# Mutating a nanobody against a bacterial CHY-type domain protein

The surface this nanobody covers on its target, a bacterial CHY-type domain-containing protein, runs along the N-terminal strand, through a loop of hydrophobic and acidic residues, and across to a short helix. All structures and binding effects described here, however plausible, are computed predictions rather than measurements.

Target sequence: MKVYGLLVDDKTRCIHYHTDKDIVALKFKCCNKYYPCFECHAACELHEPEVWSKNESDELAVLCGICKKEHTITEYIGTNHCLQCGSRFNERCEDHYHLYFDV

Starting nanobody: EVQLLESGGGEVQPGGSLRLSCAASGFTFSSYFMSWYRQAPGKQREWVSVISTIGRTTYAESVKGRFTISRDNAKNTLYLQMSSLRAEDTAVYYCVRHDNIVIEIGEEPEEYWGQGTLVTVKP

Here is the predicted structure of the unmutated complex.
């Protein structure tokens, strides 16, 4: 499984976001690629990002960088931790959900 | 042989300006994302700015509005224009080539680092 962007470690942290809880990568609908953040996608791709629609919430689009478990959009939004390994996600990410998901 | 050679460092008064250069050789410069990093005495290395192959830029919050990264692909040179310099900007500044922007999950990213150039902002 490949992750794109300006990564700083093997846990999907990037140069833009790299706190202990910055451990997710997000699949972008427009290219089917995992990026750690919106800014990494914008830096690496020429196309504009596409937001996942409400009827696509069962798509696997969130990757835990610790244990590599993929989550559906619904699973991710409904929790603050990885459903497989229990690692906590950065709760501040909900301020940015609109960049990725129509929820 | 890959080389990244930084220059333009020196001493400057607070509020002053400097322009750093990084001369690249031994690889196809235009094909790589390039960054500036810095390391202040007694601190860890800190990312400063990145420029993509097509000129898109991002900055660390601490330098936004004061520093400008640019590249000249015809001259194989990366630049950092620094203005409104502060004492906390005192550091060794490194030119960094990002060797990959895609990895298999669980693998470490790879980077090539220059030797650095010292910037000292006088108190």
């Amino acid at each position: 499984m490949k992750v794109y962007g300006l990564l700083v470690d093997d846990k999907t942290r990037c140069i833009h976001y790299h706190t202990d809880k910055d451990i997710v990568a997000l699949k972008f609908k427009c290219c089917n690629k995992y990026y750690p953040c919106f800014e990494c996608h914008a830096a690496c791709e020429l196309h504009e990002p596409e937001v996942w629609s409400k009827n696509e919430s069962d798509e696997l689009a969130v990757l835990c960088g610790i244990c590599k478990k993929e989550h559906t959009i619904t699973e991710y939004i409904g929790t603050n931790h990885c459903l497989q390994c229990g690692s906590r996600f950065n709760e501040r990410c909900e301020d940015h959900y609109h960049l990725y998901f129509d929820v | 042989e890959v080389q990244l050679l930084e220059s333009g460092g020196g001493e400057v008064q607070p509020g002053g300006s400097l322009r750093l250069s990084c001369a690249a050789s031994g690889f196809t410069f235009s094909s790589y994302f390039m960054s500036w990093y810095r390391q202040a005495p007694g601190k860890q290395r800190e990312w400063v700015s990145v420029i993509s192959t097509i000129g898109r830029t991002t900055y660390a919050e601490s330098v936004k509005g004061r520093f400008t990264i640019s590249r000249d692909n015809a001259k194989n040179t990366l630049y950092l224009q620094m203005s409104s310099l502060r004492a906390e900007d005192t550091a060794v500044y490194y030119c960094v080539r990002h060797d990959n922007i895609v990895i298999e999950i669980g693998e470490e990213p790879e980077e090539y680092w220059g030797q650095g150039t010292l910037v000292t902002v006088k108190p």

Numbering is sequential along each chain, with no antibody scheme. At the start, the binder's CDR3 loop pairs backbone to backbone with target Met1, Val3 and Gly5, while CDR1, CDR2 and the framework cover the area around target Leu6, Ile15 and the helix. Each mutant is compared with the parent sequence, meaning the best design so far.

## p.Ile103Met

Could p.Ile103Met boost the binder's affinity for the target? No, binding is predicted to stay level.

With either side chain, this CDR3 residue forms a backbone hydrogen bond with target Val3 and rests against Leu7, which suggests that another hydrophobic residue can do the same job. Binder Arg56 gains a hydrogen bond to the target's Leu46 backbone, without evident benefit. The parent sequence keeps isoleucine.

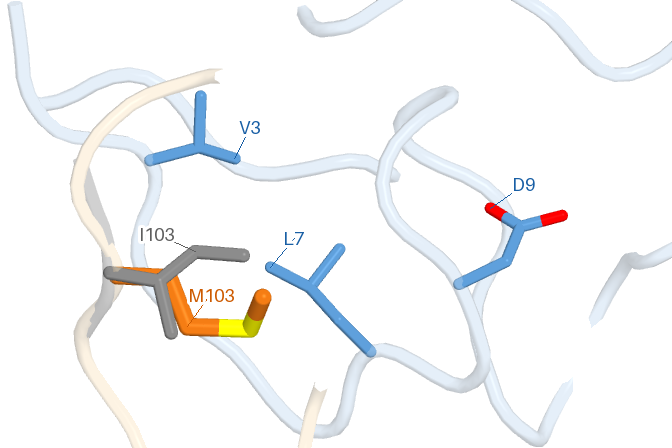
Close-up of p.Ile103Met, with the old side chain gray, the new one orange, and target Val3, Leu7 and Asp9 blue. In every panel, a dashed line is a polar contact in that particular model; the text goes by what most predictions agree on, which may be fewer bonds.

## p.Pro109Glu

Is the predicted effect of p.Pro109Glu on affinity positive, negative, or null? Negative.

Pro109 in CDR3 lies against target Leu7, Val8 and Asp9. The mutant cannot be placed reliably, so its contacts are unknown. Glutamate may loosen the binder's loop while bringing negative charge to a partly acidic surface. Proline stays.

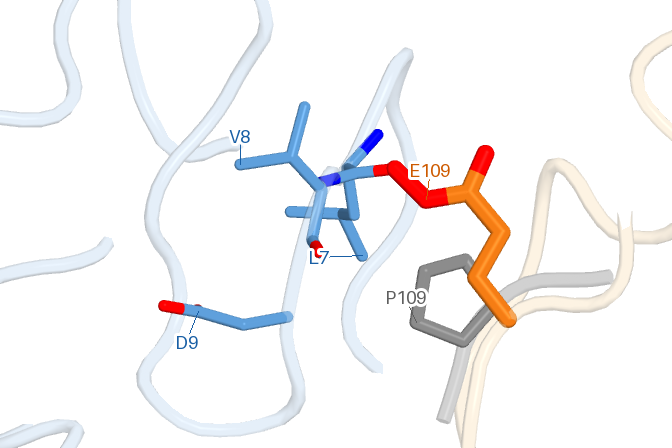
The p.Pro109Glu site beside target Leu7, Val8 and Asp9.

## p.Ile101Val

Is the p.Ile101Val mutant likely to gain or lose affinity? Likely neither; predicted affinity holds.

Both residues make the same CDR3 backbone hydrogen bond with target Gly5. A contact made through the main chain is probably indifferent to trimming a carbon from the side chain. The mutation is not kept.

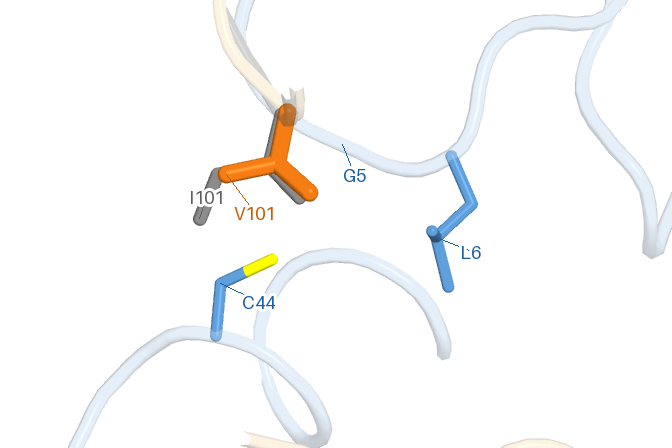
The p.Ile101Val site with target Gly5, Leu6 and Cys44.

## p.Gly106His

Could p.Gly106His strengthen binding? No, it is predicted to weaken it.

Gly106 in CDR3 only grazes target Asp10 and Lys68, and the mutant has no dependable bound structure. The loop may need glycine's small size or its unusual range of backbone angles. Glycine stays.

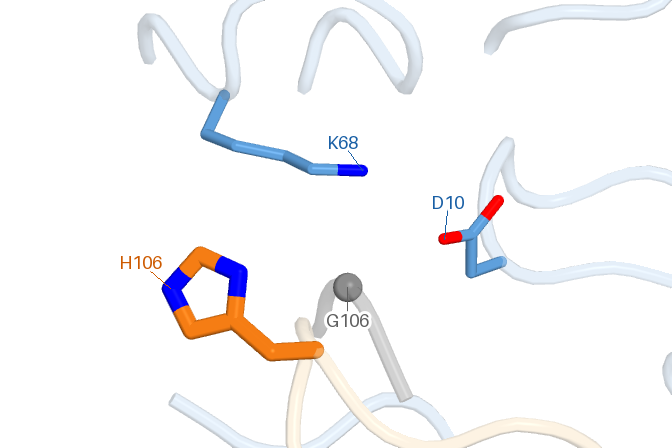
View of p.Gly106His near target Asp10 and Lys68.

## p.Ile105Val

Is the computed effect of p.Ile105Val on affinity positive, negative, or null? Positive.

Ile105 in CDR3 pairs with the backbone of target Met1 and nestles among Met1, Leu63 and Lys68. Valine keeps the pairing, trades target Leu63 for Val3, and adds a hydrogen bond from its own backbone to Lys68. Binder Gly106 and Arg56 gain hydrogen bonds to the backbones of target Asp10 and Leu46, respectively, while binder Glu104 loses its packing against target Lys2. The smaller side chain may let the loop settle closer. This mutant becomes the parent sequence.

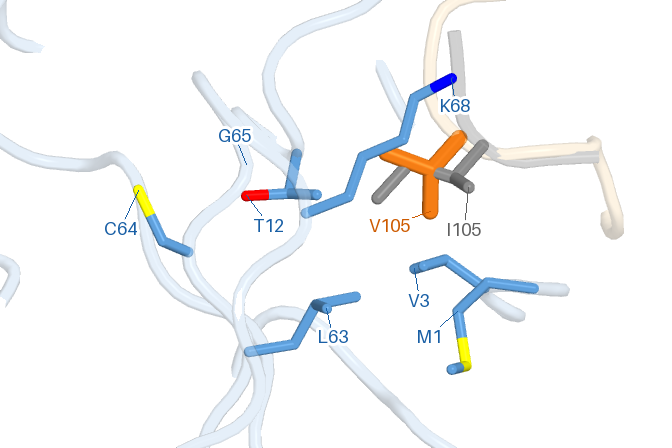
The p.Ile105Val site among target residues including Met1, Val3, Leu63 and Lys68.

## p.Val50Met

Should p.Val50Met be expected to gain or lose affinity? Neither; modelled affinity is about the same.

Like valine, methionine at this CDR2 position meets target Leu6 and Ile15, so its extra length apparently adds little on this hydrophobic patch. Binder Arg56 loses its bond to the target's Leu46 backbone. Valine is retained.

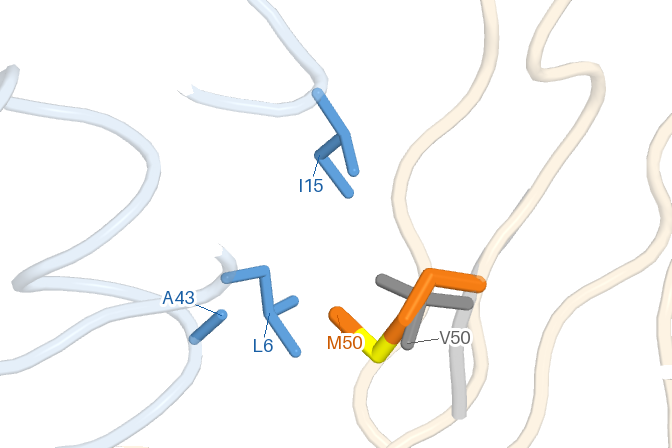
View of p.Val50Met with target Leu6, Ile15 and Ala43.

## p.Ile101Pro

Could p.Ile101Pro boost affinity for the target? No, predicted binding falls sharply.

Binder Ile101 pairs with the backbone of target Gly5, whereas the mutant yields no trustworthy complex. Proline lacks an amide hydrogen and restricts the main chain, so it plausibly disrupts the pairing that valine preserves. The parent sequence is unchanged.

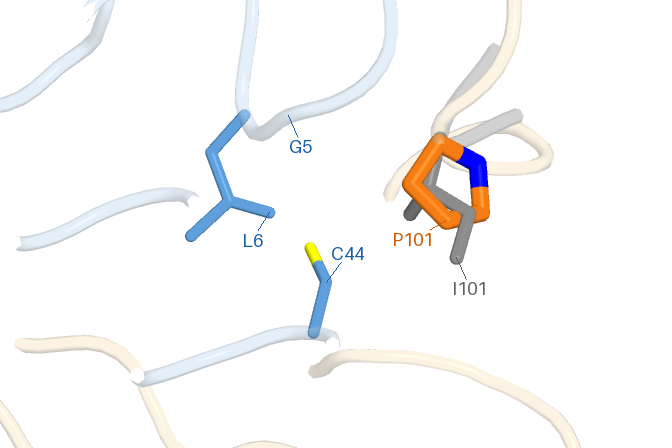
Close-up of p.Ile101Pro beside target Gly5, Leu6 and Cys44.

## p.Ile103Val/p.Glu108Arg

Is the predicted effect of p.Ile103Val/p.Glu108Arg on affinity positive, negative, or null? Positive.

In CDR3, Val103 keeps isoleucine's contacts with target Val3 and Leu7. Binder Glu108 holds a negative charge close to target Asp10, whereas arginine lays a positive side chain against Asp9 and Asp10. Elsewhere, binder Val105 shifts from target Val3 to Leu63, and binder Thr58 and Gly106 lose their respective hydrogen bonds to target His16 and Asp10. Relief of charge repulsion is a plausible explanation, but neither mutation is tested alone. Both enter the parent sequence.

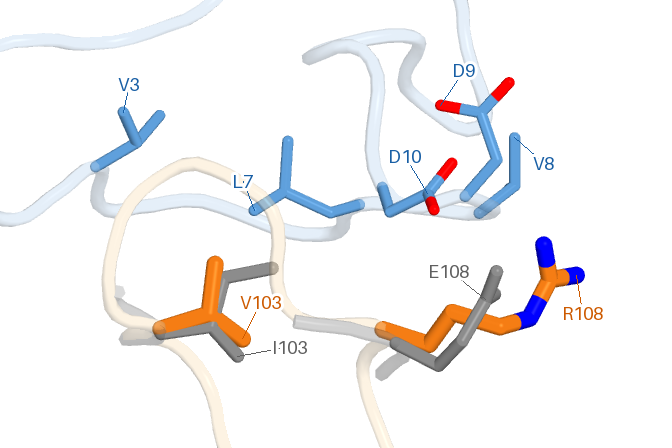
The p.Ile103Val/p.Glu108Arg pair with target Val3, Leu7, Val8, Asp9 and Asp10.

## p.Val105Ile/p.Arg108Pro

Is the p.Val105Ile/p.Arg108Pro mutant likely to gain or lose affinity? It is predicted to lose a great deal.

In the parent sequence, Val105 sits among target Met1, Leu63 and Lys68, and Arg108 meets target Asp9 and Asp10. How the mutant would dock is uncertain. It restores the less favored isoleucine, removes a positive charge and constrains the backbone, and these effects cannot be separated. Neither mutation is kept.

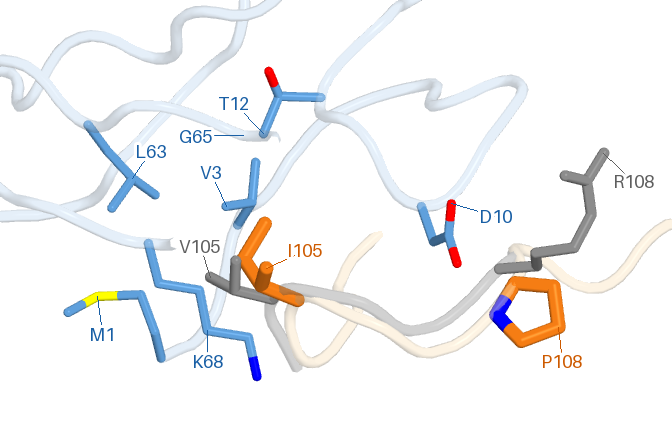
The p.Val105Ile/p.Arg108Pro pair near target residues including Met1, Asp10, Leu63 and Lys68.

## p.Ile54Val

Could p.Ile54Val tighten binding? No, it is expected to stay level.

Ile54 in CDR2 leans on target Leu46, which the shorter valine hardly reaches. That contact therefore seems to contribute little. Isoleucine stays.

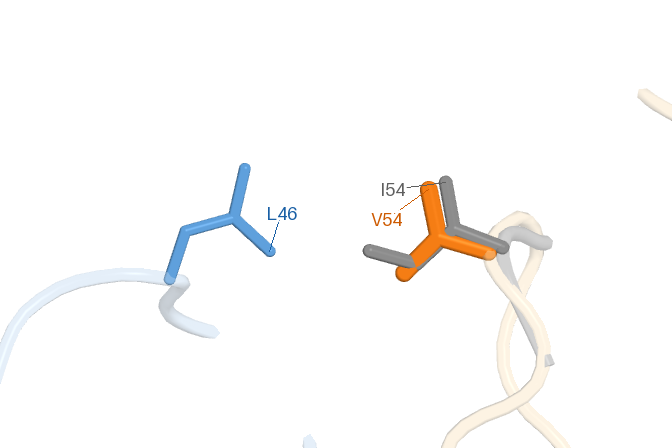
View of p.Ile54Val next to target Leu46.

## p.His98Leu

Is the modelled effect of p.His98Leu on affinity positive, negative, or null? Strongly negative.

His98, at the base of CDR3, presses against target Leu6. Leucine might seem a natural partner for that residue, yet no convincing bound arrangement emerges. Histidine's flat ring or polar nitrogens may help support the loop. The parent sequence keeps it.

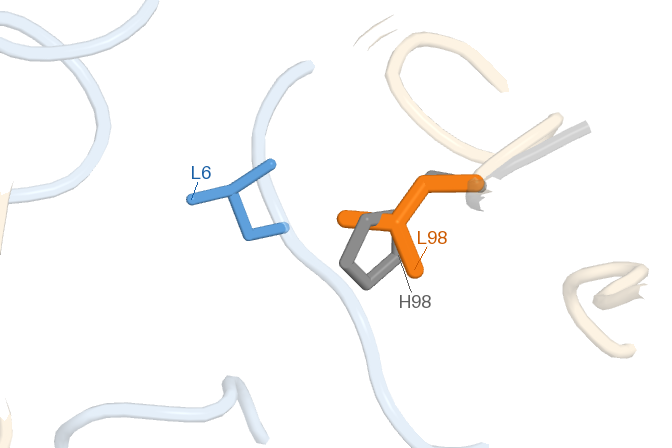
Close-up of p.His98Leu with target Leu6.

## p.Ser52Arg

Is p.Ser52Arg likely to raise or lower affinity? It is predicted to lower it greatly.

Ser52 in CDR2 just brushes target Ala43, and the mutant's position on the target is unresolved. There may be too little room for arginine beside the target's helix. Serine stays.

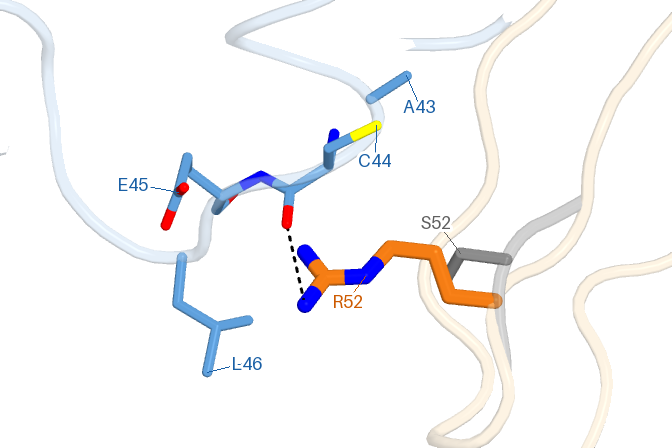
The p.Ser52Arg site beside target Ala43, Cys44, Glu45 and Leu46.

## p.Glu111Phe

Could p.Glu111Phe boost the binder's affinity? Yes, it is predicted to strengthen binding.

Both glutamate and phenylalanine at this CDR3 position make only glancing contact with target Leu7, so the contacts do not explain the gain. The mutation joins the parent sequence.

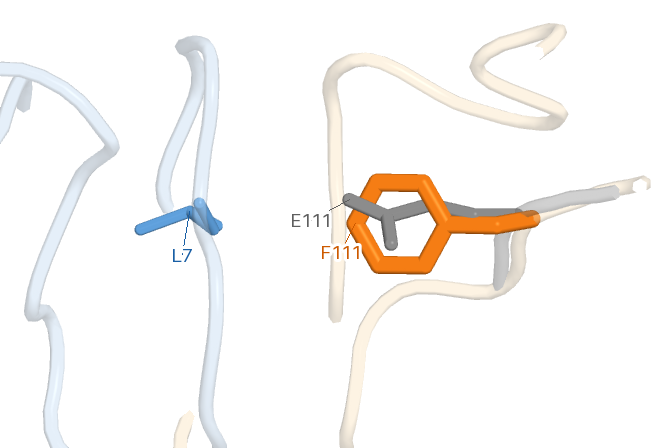
View of p.Glu111Phe near target Leu7.

## p.Glu104Tyr

Is the expected effect of p.Glu104Tyr on affinity positive, negative, or null? Negative.

Glu104 in CDR3 hydrogen-bonds to the backbone of target Met1. Tyrosine gives up that bond and lies against target Lys2 instead, apparently a poor exchange at the target's N-terminus. Glutamate is retained.

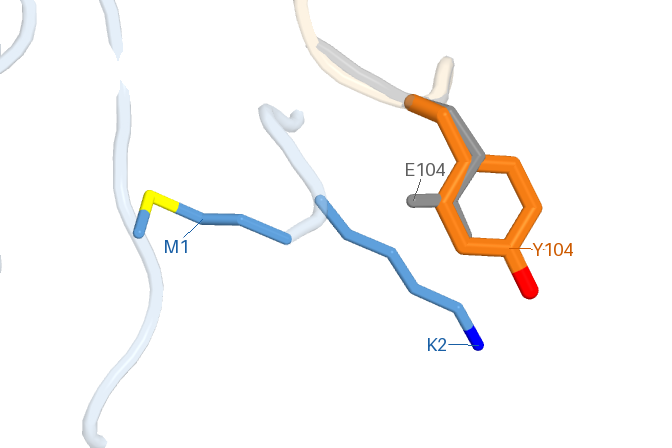
Close-up of p.Glu104Tyr with target Met1 and Lys2.

## p.Thr58Gln

Is the p.Thr58Gln mutant likely to gain or lose affinity? It is predicted to gain.

In the parent sequence, Thr58 of CDR2 now scarcely meets target His16. Glutamine hydrogen-bonds to target His16 and to both the side chain and backbone of Glu39, and it rests on Ala43. Its longer reach and an amide that can both donate and accept hydrogen bonds probably explain the benefit, although binder Ile54 loses its packing with target Leu46. This mutant becomes the parent sequence.

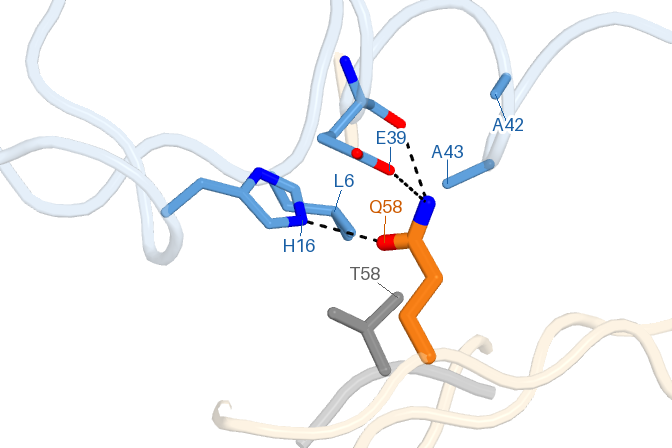
The p.Thr58Gln site among target residues including His16, Glu39 and Ala43.

## p.Val102Asp

Could p.Val102Asp improve binding? No, computed binding is weaker.

Val102 in CDR3 lies against target Lys2 and Tyr4. Aspartate keeps those contacts and adds a salt bridge to Lys2. Binder Ile54 regains target Leu46, but binder Gln58 loses its bond to the side chain of target Glu39. The salt bridge may not repay the cost of stripping water from aspartate and losing a good strand former. Valine stays.

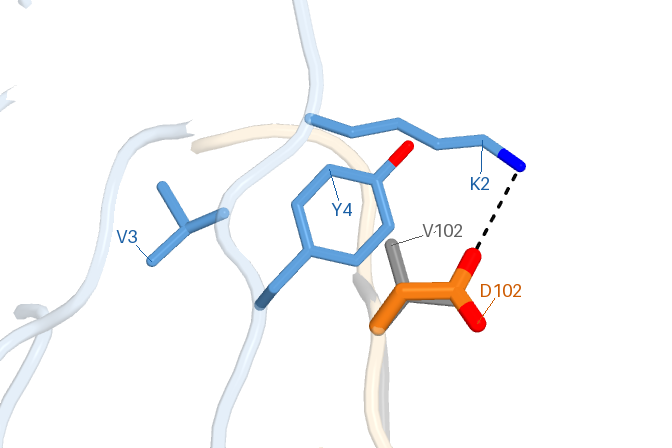
View of p.Val102Asp along target Lys2, Val3 and Tyr4.

## p.Val103Asp

Is the predicted effect of p.Val103Asp on affinity positive, negative, or null? Strongly negative.

Aspartate preserves valine's backbone bond with target Val3 and its contact with Leu7, but a charge against that hydrophobic residue is probably costly. Binder Phe111 gains contact with target Val8, while binder Gln58 loses its bond to the target's Glu39 side chain and binder Val105 leaves target Leu63. The mutation is not kept.

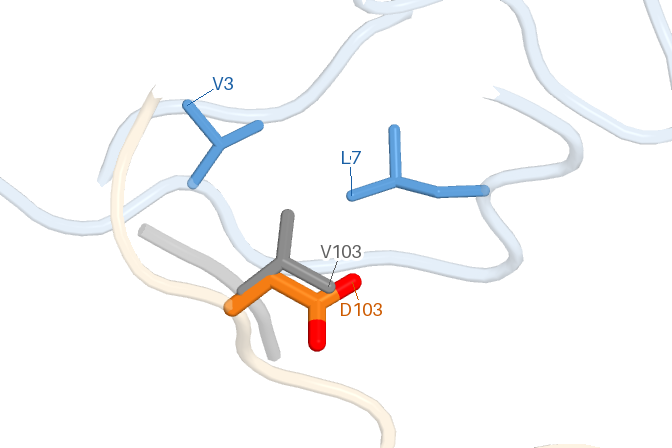
Close-up of p.Val103Asp with target Val3 and Leu7.

## The final design

The best design carries p.Thr58Gln/p.Ile103Val/p.Ile105Val/p.Glu108Arg/p.Glu111Phe. It is predicted to bind far better than the starting nanobody, and its interface is modelled with confidence.

Final sequence: EVQLLESGGGEVQPGGSLRLSCAASGFTFSSYFMSWYRQAPGKQREWVSVISTIGRTQYAESVKGRFTISRDNAKNTLYLQMSSLRAEDTAVYYCVRHDNIVVEVGERPEFYWGQGTLVTVKP

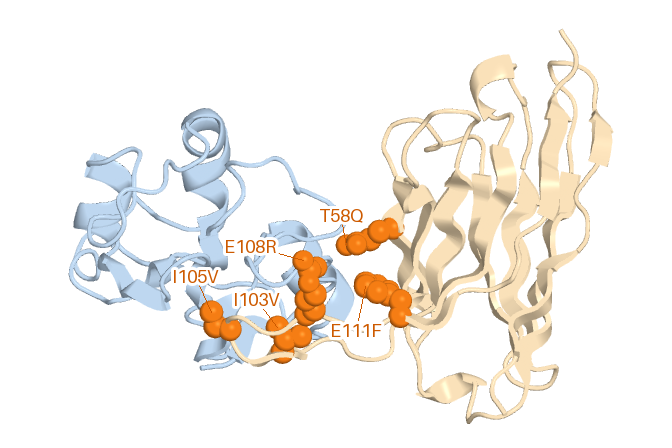
The whole final complex, with the target pale blue, the binder pale orange and the side chains that differ from the start as orange spheres.

## What does this target want from a binder?

The predictions favor a CDR3 that pairs with the target's first strand through the backbones of binder positions 101, 103 and 105. Hydrophobic side chains suit this stretch: isoleucine or valine at 101, valine at 102, valine, isoleucine or methionine at 103, and valine over isoleucine at 105. Binder Glu104 adds a hydrogen bond, and Arg108, adopted together with Val103, forms a salt bridge with target Asp10 in the final model. Phenylalanine is preferred to glutamate at binder position 111, for unclear reasons.

Nearby, the models favor covering target Leu6 and Ile15 with binder Phe33, Trp47, Val50 and His98. Long polar side chains complete the interface, with binder Arg56 reaching the backbone of target Ala42 and Glu45, and binder Gln58 reaching target His16 and Glu39.

In the binder, the predictions disfavor proline at 101, aspartate at 102 or 103, tyrosine at 104, bulky replacements for Ser52 or Gly106, leucine for His98 and glutamate for Pro109.